The target is a histidine phosphatase family protein from Lichenicoccus roseus: MLRHAKALAAAPGAPDDWDHARPLADRGLMDAAAMGRLLRERGWRPEQALVSTAARARQTYAQLGLQPPDGSTAAAFHDHLYLAEPDSLLDALREAPADADSVLLVGHNPGLHELAYRLSGEADALQRGFPTCMLAIFAVEGCWSTLDARHARLLDVVAP

The starting antibody Fv, with heavy and light chains each numbered sequentially: VH: QVQLVQSGAEVKKPGASVKVSCKASGYTFTKYEISWVRQAPGQGLEWMGWIYSRYGRTSYNQKLQGRVTMTTDTSTSTAYMELRSLRSDDTAVYYCARILSQEIPNYGYWGQGTLVTVSS VL: DIVMTQSPDSLAVSLGERATINCKSSQSLGPGGFPLQDLTWYQQKPGQPPKLLIYWASTRLSGVPDRFSGSGSGTDFTLTISSLQAEDVAVYYCQSTLGRPRTFGQGTKLEIK

In silico complex, binder last:
């Protein structure tokens, strides 16, 4: 589970209704690229990615470099992941392809943090927050369709 | 083959409500949102919002919020759009649409459209 | 909302000639560091729903004739029909897929001269 990297704040006088379109800041681009390198170094190569349609989420995913030639990750972009509540995020994970061995979810707080905290069994590592470009890595037992806190174990929490 | 089939044309008086149906087939209904787009006669396209078929999560164009309600019935793979407090400028063809694929989030599948005429 | 402005509002072009339709967005549809432009083109013939032609500003949907091409970046985009055919008589819409609500241009009516 990955929170999108640092995005630009609204400038005074910016066009209204731009939140979905708000891009990554320069720091966010650098952090996302660093996270991509970290994933490659540790051999974490998700088979499926579930990505919010917001610019900041798509840009974070793009900087990870998981697509060909270096990877074979299949990306799916979903409007219903944009600012989604934790139950909606969990349902999206439960709908992952049954034959996928690993899934990356790229989303937003507070829903992403709340779900990660729930699935970890309220781990101390997640108690204080889930900052931009933080990755929570879980081992999942059983099927995606039955995913819950009893079938998930937090392996690591990493930042770029 | 993905198909979206809408209910027939309707004539309404100002102040009434209309509920348009969109029956989906050829895909797993709970995997995709159904979006609604309307077009007044001789005018352009206006995005109204979407409903995520599995849990009824919605996102509406704020210009219509308070008058529009979108719902689904997953047992019949049918989406509904209800527009209340109708005015003459709500006269339009109402389309349901779905994105082409989860990788290409652009409207590739459209219903045939439902003409709603609001006149006294 | 992202405002999409098309020009011209209507266009008459002779058969076999080049047609050019412009679309301008109120903000960039390809923010910095992102390679893909969130601009879509639709064709709508009378009495029909819109038909997807081009997505990501320049990617032609499978089955769309090669005479259709899209170009542009940032805020300025163009749909080009290199050799107009009778079946291309339609209204063309650009759409931003960035931002919510999704927004369409006002449309450009293309006719045979």
């Amino acid at each position: 589970m990955l929170r999108h990297a640092k995005a630009l704040a609204a400038a005074p006088g910016a066009p209204d209704d731009w939140d979905h379109a708000r891009p990554l800041a320069d720091r966010g681009l650098m952090d996302a690229a660093a996270m991509g390198r970290l994933l490659r170094e540790r051999g974490w190569r998700p088979e499926q990615a579930l990505v919010s349609t917001a610019a900041r989420a798509r840009q974070t995913y793009a900087q990870l470099g998981l697509q060909p030639p270096d990877g074979s990750t299949a990306a799916a972009f979903h409007d219903h992941l944009y600012l989604a509540e934790p139950d909606s995020l969990l349902d999206a994970l439960r709908e992952a392809p049954a034959d996928a061995d690993s899934v990356l979810l790229v989303g937003h707080n507070p829903g992403l943090h709340e779900l990660a905290y729930r699935l970890s069994g309220e781990a101390d590592a997640l108690q204080r927050g889930f900052p931009t470009c933080m990755l929570a890595i879980f081992a999942v037992e059983g099927c995606w369709s039955t995913l819950d806190a009893r079938h998930a174990r937090l392996l690591d929490v990493v930042a770029p | 083959q993905v198909q979206l089939v809408q209910s027939g044309a309707e004539v309404k008086k100002p102040g009434a409500s209309v509920k348009v149906s969109c029956k989906a087939s050829g895909y797993t209904f709970t995997k995709y949102e159904i979006s609604w787009v309307r077009q007044a006669p001789g005018q352009g396209l206006e995005w109204m919002g979407w409903i995520y078929s599995r849990y009824g999560r919605t996102s509406y164009n704020q210009k219509l919020q308070g008058r529009v309600t979108m719902t689904t019935d997953t047992s019949t793979s049918t989406a509904y759009m209800e527009l209340r407090s109708l005015r003459s400028d709500d006269t339009a063809v109402y389309y349901c649409a779905r994105i082409l694929s989860q990788e290409i989030p652009n409207y590739g599948y459209w219903g045939q459209g439902t003409l709603v005429t609001v006149s006294s | 909302d992202i405002v999409m402005t098309q020009s011209p509002d209507s266009l008459a072009v002779s058969l076999g000639e080049r047609a050019t339709i412009n679309c301008k967005s109120s903000q960039s549809l390809g923010p910095g560091g992102f390679p893909l432009q969130d601009l879509t083109w639709y064709q709508q013939k009378p009495g029909q729903p819109p038909k997807l032609l081009i997505y990501w500003a320049s990617t032609r949907l499978s089955g769309v004739p090669d005479r259709f091409s899209g170009s542009g970046s940032g805020t300025d985009f163009t749909l080009t029909i290199s050799s107009l055919q009778a079946e291309d008589v339609a209204v063309y819409y650009c759409q931003s897929t960035l931002g919510r609500p999704r927004t369409f241009g006002q449309g450009t009516k293309l006719e045979i001269k």

All structures and changes in binding here are computed predictions, not measurements.

What would you expect from heavy R57→E/light D38→E?

Result: Expect weaker binding. Light D38 forms a salt bridge with target R58, while heavy R57 only grazes the target around H80. The variant cannot be placed reliably, so either the charge reversal or the longer acid could be responsible. The starting design remains the template.

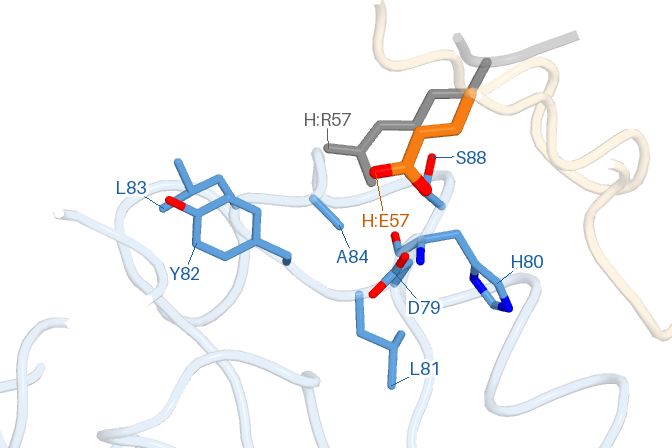
Heavy R57→E, overlaid on the earlier pose near target H80, Y82 and L83, with the old side chain gray, the new one orange and target residues blue. In every panel, a dashed line is a polar contact in that particular model; some don't hold up in repeat predictions, and the text doesn't count them.

What might heavy Y52→R/light R100→H do to binding?

Result: Probably weaken it. Heavy Y52 rests against target H80 and hydrogen-bonds to E95, while light R100 lies against target H20 and pairs with D79. Both sets of contacts are at risk, but the variant's pose is too uncertain to show which matters. The template stays.

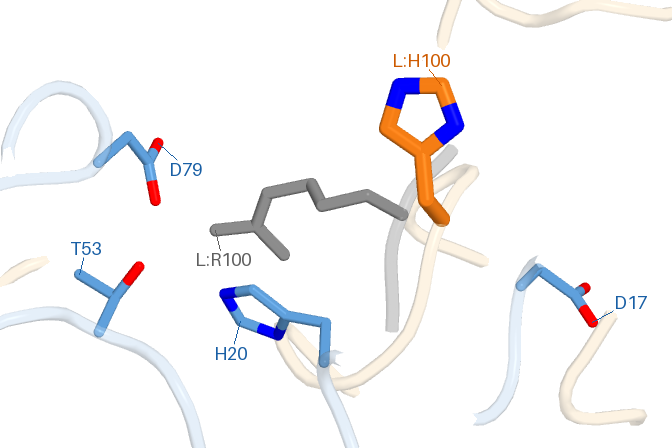
Light R100→H near target D17, H20 and D79.

What happens if we go with heavy Y55→H?

Result: Predicted binding improves. In CDR-H2, the tyrosine touches and hydrogen-bonds to target D91, whereas the smaller histidine just brushes S88 and D91. These sparser contacts do not explain the gain. This variant becomes the template.

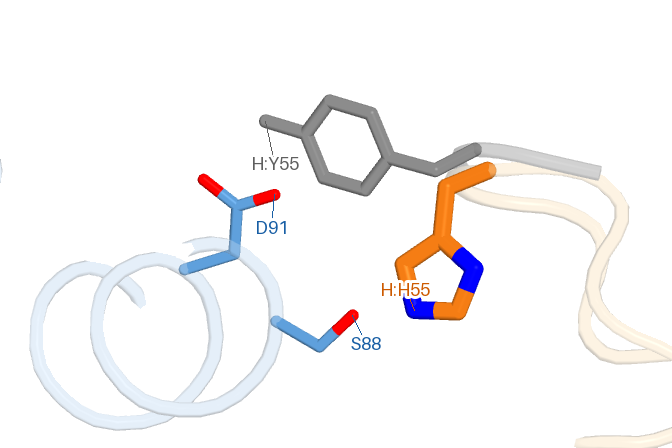
Heavy Y55→H beside target S88 and D91.

What is the net effect of heavy R57→K?

Result: Essentially none is predicted. In this template, the arginine hydrogen-bonds to the backbone of target H80 and Y82. Lysine keeps the charge but makes only glancing contact, suggesting those bonds are not essential. The template keeps R57.

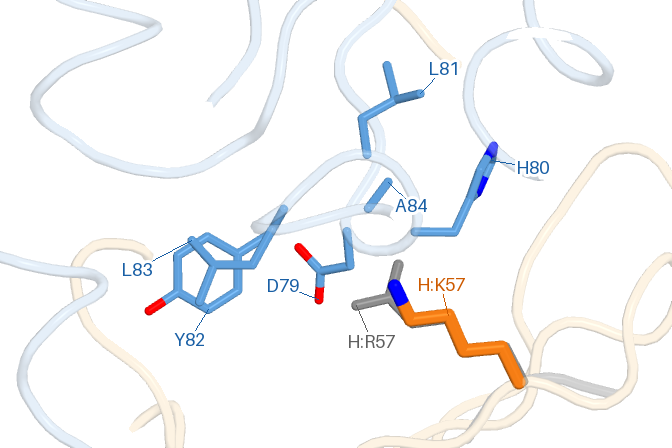
Heavy R57→K near target H80, Y82 and L83.

Is light R100→L worth it?

Result: Probably not; binding is predicted to fall sharply. This CDR-L3 arginine lies against target H20, and with leucine no dependable pose emerges. A greasy side chain may be a poor match for a patch bordered by the target's acidic D17 and D79. R100 stays.

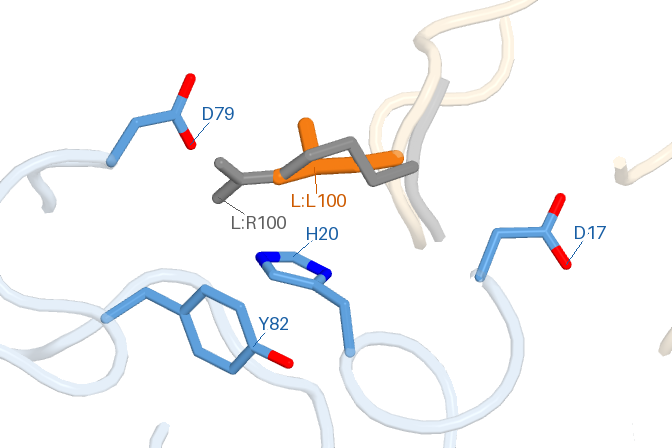
Light R100→L near target D17, H20 and D79.

What would you expect if heavy Q102→R/light L98→R were applied?

Result: Expect much weaker binding. Heavy Q102, in CDR-H3, sits against target A76 and H78 and shares a backbone hydrogen bond with F77. Light L98 covers target A21 and A55. Long, charged arginines plausibly fit these close contacts badly, though the unresolved pose singles out neither. Both swaps are dropped.

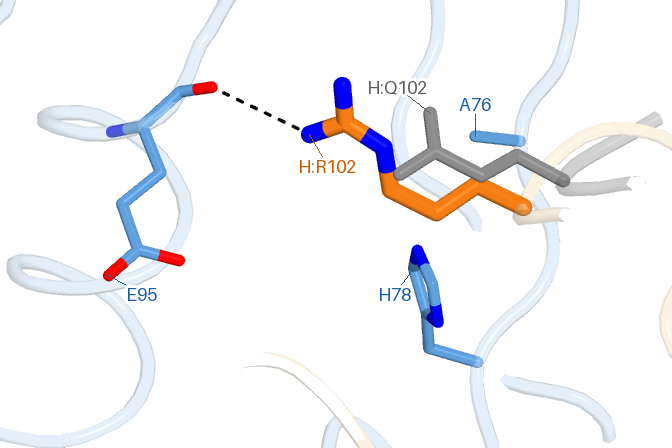
Heavy Q102→R near target A76, H78 and E95.

What might light G99→Q do to the strength of binding?

Result: Probably weaken it greatly. The glycine's backbone hydrogen-bonds to target H20, and the glutamine variant has no trustworthy placement. CDR-L3 may need glycine's small size or backbone freedom to come this close. The template keeps G99.

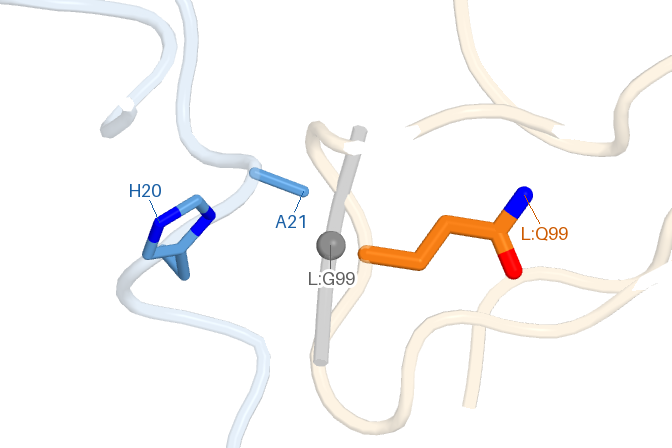
Light G99→Q beside target H20 and A21.

What happens with heavy E103→Y/light R102→N?

Result: Modelled binding improves. Heavy E103 hardly reaches the target, but tyrosine lies along its A74–A76 strand and hydrogen-bonds to Q48, a natural fit for a flat ring with a polar tip. Light N102 gives up the arginine's salt bridge to target D79 and makes no lasting contact. Elsewhere, heavy Q102 gains a hydrogen bond to target H78, while heavy Y52 loses its bond to E95. Both swaps enter the template, with their separate shares unknown.

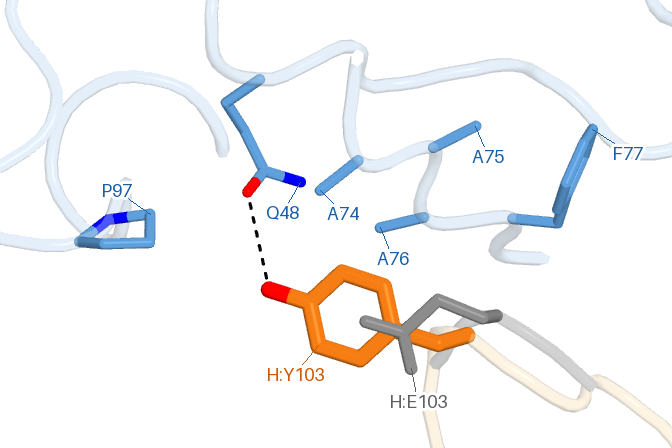
Heavy E103→Y near target Q48 and A74–F77.

What is the net effect of reversing one of those swaps, with light N102→R?

Result: A predicted loss in binding. The salt bridge to target D79 returns, but heavy Y103 loses its hydrogen bond to target Q48 and heavy Q102 no longer rests on H78. In this background, the bridge may come at the expense of CDR-H3's fit. The template keeps N102.

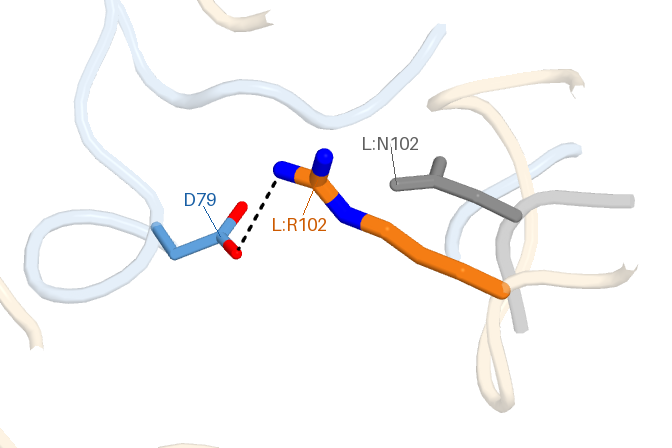
Light N102→R beside target D79.

Is heavy E33→D/heavy P105→D worth making?

Result: Probably not; a large drop in binding is predicted. Heavy D33 keeps the glutamate's hydrogen bonds to target D79 and H80, though close to D79's like charge. Heavy D105 still touches target F77, as proline does, and adds a salt bridge to R58. Yet heavy Q102 and Y103 lose their hydrogen bonds to target H78 and Q48, perhaps because proline helps shape CDR-H3. The template is unchanged.

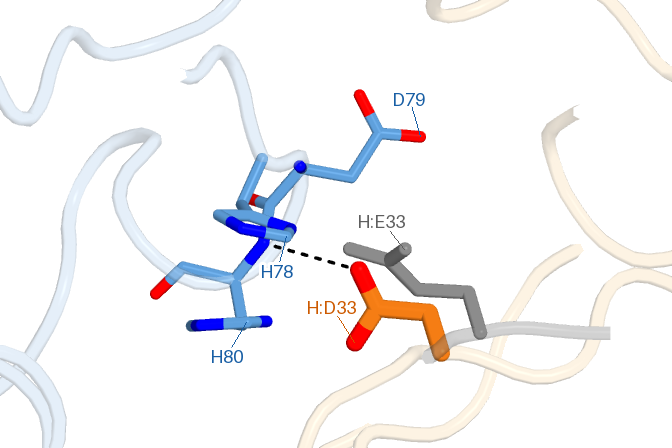
Heavy E33→D near target H78, D79 and H80.

What would you expect from light F34→Y?

Result: Expect roughly unchanged binding. This CDR-L1 phenylalanine leans on target A62 and Q63. Tyrosine adds a hydrogen bond to Q63 but loses the A62 contact, apparently an even trade. F34 stays.

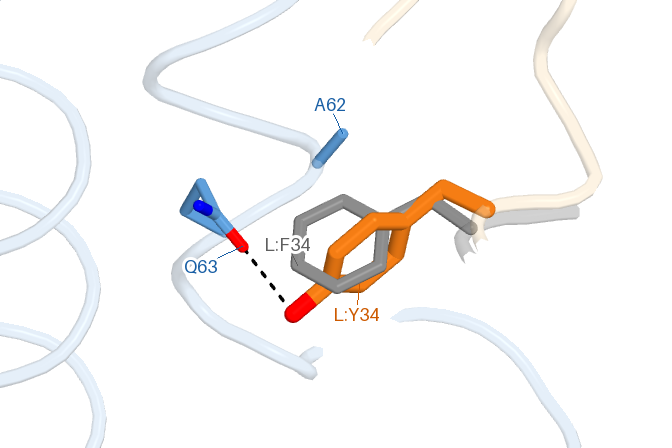
Light F34→Y beside target A62 and Q63.

What might heavy E33→D/light L98→I do to binding?

Result: Probably strengthen it. The shorter acid, in CDR-H1, keeps its hydrogen bonds to H80 and the D79–H80 backbone of the target, and isoleucine covers target A55 as leucine does. Heavy Y32 and W50 gain contact with target H78 and H80, respectively. Neither swap can take sole credit, but D33 is evidently tolerated, which points to heavy P105→D as the likelier cause of the earlier drop. This variant becomes the template.

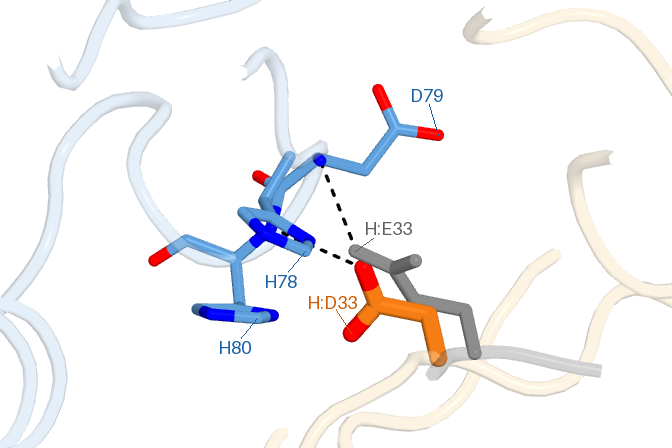
Heavy E33→D alongside target H78, D79 and H80.

What happens if we go with heavy Y52→W/light R100→S?

Result: Predicted binding gets far weaker. Heavy Y52 rests on target H80, and light R100 touches target H20 and pairs with D79. The variant finds no convincing pose. Tryptophan might crowd its site, but losing R100 is a strong suspect, since the leucine swap there costs heavily by itself. The template stays.

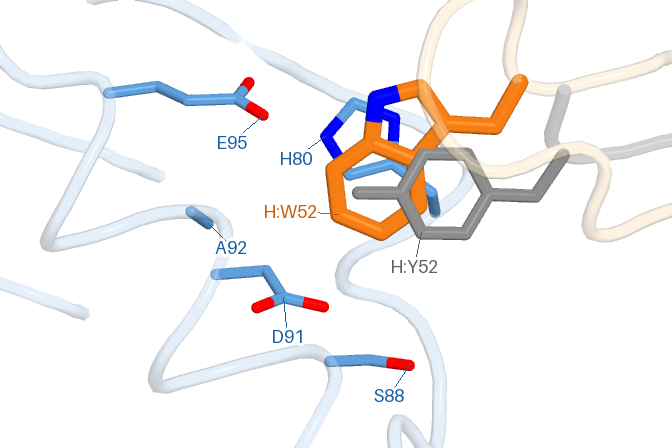
Heavy Y52→W near target H80, D91 and E95.

What is the net effect of heavy R54→W?

Result: A net loss in modelled binding. The arginine forms salt bridges with both D91 and E95 on a target helix. Tryptophan touches and hydrogen-bonds to D91 but cannot offset either charge, the likely reason for the loss. R54 stays.

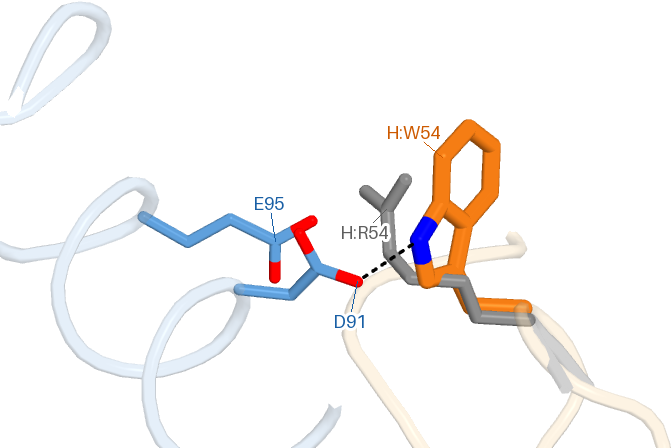
Heavy R54→W beside target D91 and E95.

Is light N102→R worth it on the present template?

Result: Probably, yes; a gain in binding is predicted. Where asparagine has no stable contact, arginine pairs with target D79 and now also touches and hydrogen-bonds to H20, taking over contacts from light R100. Light I98 gains target H20 and A21, and light W56 reaches F77. The template differs from the earlier attempt only by heavy D33 and light I98, so one or both presumably let the arginine sit better. R102 returns to the template.

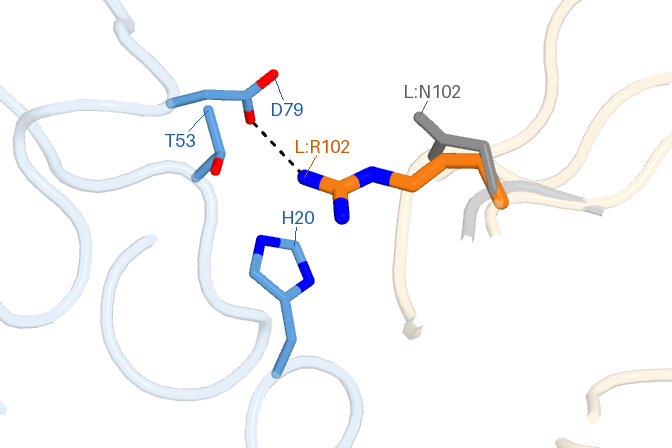
Light N102→R near target H20, T53 and D79.

What would you expect from heavy W50→N/light T97→D?

Result: Expect weaker binding, likely. Heavy W50 covers target D79 and H80, while asparagine scarcely reaches D79. Light D97 keeps the backbone hydrogen bond to target R58 but loses threonine's other bond to it, and forms no salt bridge despite its charge. Light R102 also loses its bond to target H20. Either swap could be the cause, and neither is kept.

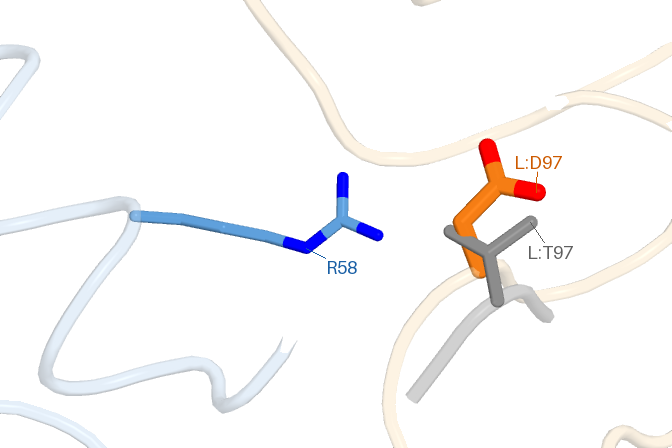
Light T97→D beside target R58.

The best design overall carries heavy E33→D/heavy Y55→H/heavy E103→Y/light L98→I. It has a confidently modelled interface and is predicted to bind far better than the start: VH: QVQLVQSGAEVKKPGASVKVSCKASGYTFTKYDISWVRQAPGQGLEWMGWIYSRHGRTSYNQKLQGRVTMTTDTSTSTAYMELRSLRSDDTAVYYCARILSQYIPNYGYWGQGTLVTVSS VL: DIVMTQSPDSLAVSLGERATINCKSSQSLGPGGFPLQDLTWYQQKPGQPPKLLIYWASTRLSGVPDRFSGSGSGTDFTLTISSLQAEDVAVYYCQSTIGRPRTFGQGTKLEIK

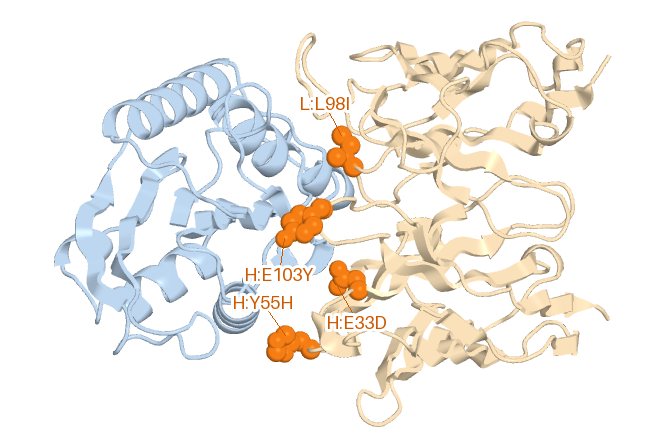
The final complex, with the target pale blue, the binder pale orange and side chains that differ from the start as orange spheres.

What does this target want from a binder?

Around target D79 and H80, the predictions favor a hydrogen-bonding acid at heavy 33, flanked by the aromatic heavy W50 and Y52. The target's acidic D91 and E95 suit a positive charge at heavy 54, with histidine preferred to tyrosine at heavy 55. Along the target's A74–H78 strand, the favored CDR-H3 has Q102 for backbone pairing, Y103 for a broad contact, and P105 against F77.

On the light chain, the predictions favor hydrophobic I98 over target A21 and A55, glycine at 99 beside H20, and arginine at 100. Light R102 helps in the background where it reaches both target H20 and D79. Light D38 and T97 hold target R58, though neither is varied alone. Light 34 accepts phenylalanine or tyrosine, and heavy 57 arginine or lysine.

The predictions argue against enlarging light G99, replacing light R100 or removing the charge of heavy R54. Acids at heavy 105 or light 97, and arginines at heavy 102 or light 98, are also suspect, though tried only in paired swaps. A new salt bridge is not enough in itself: here it can accompany a predicted loss when CDR-H3 gives up its contacts.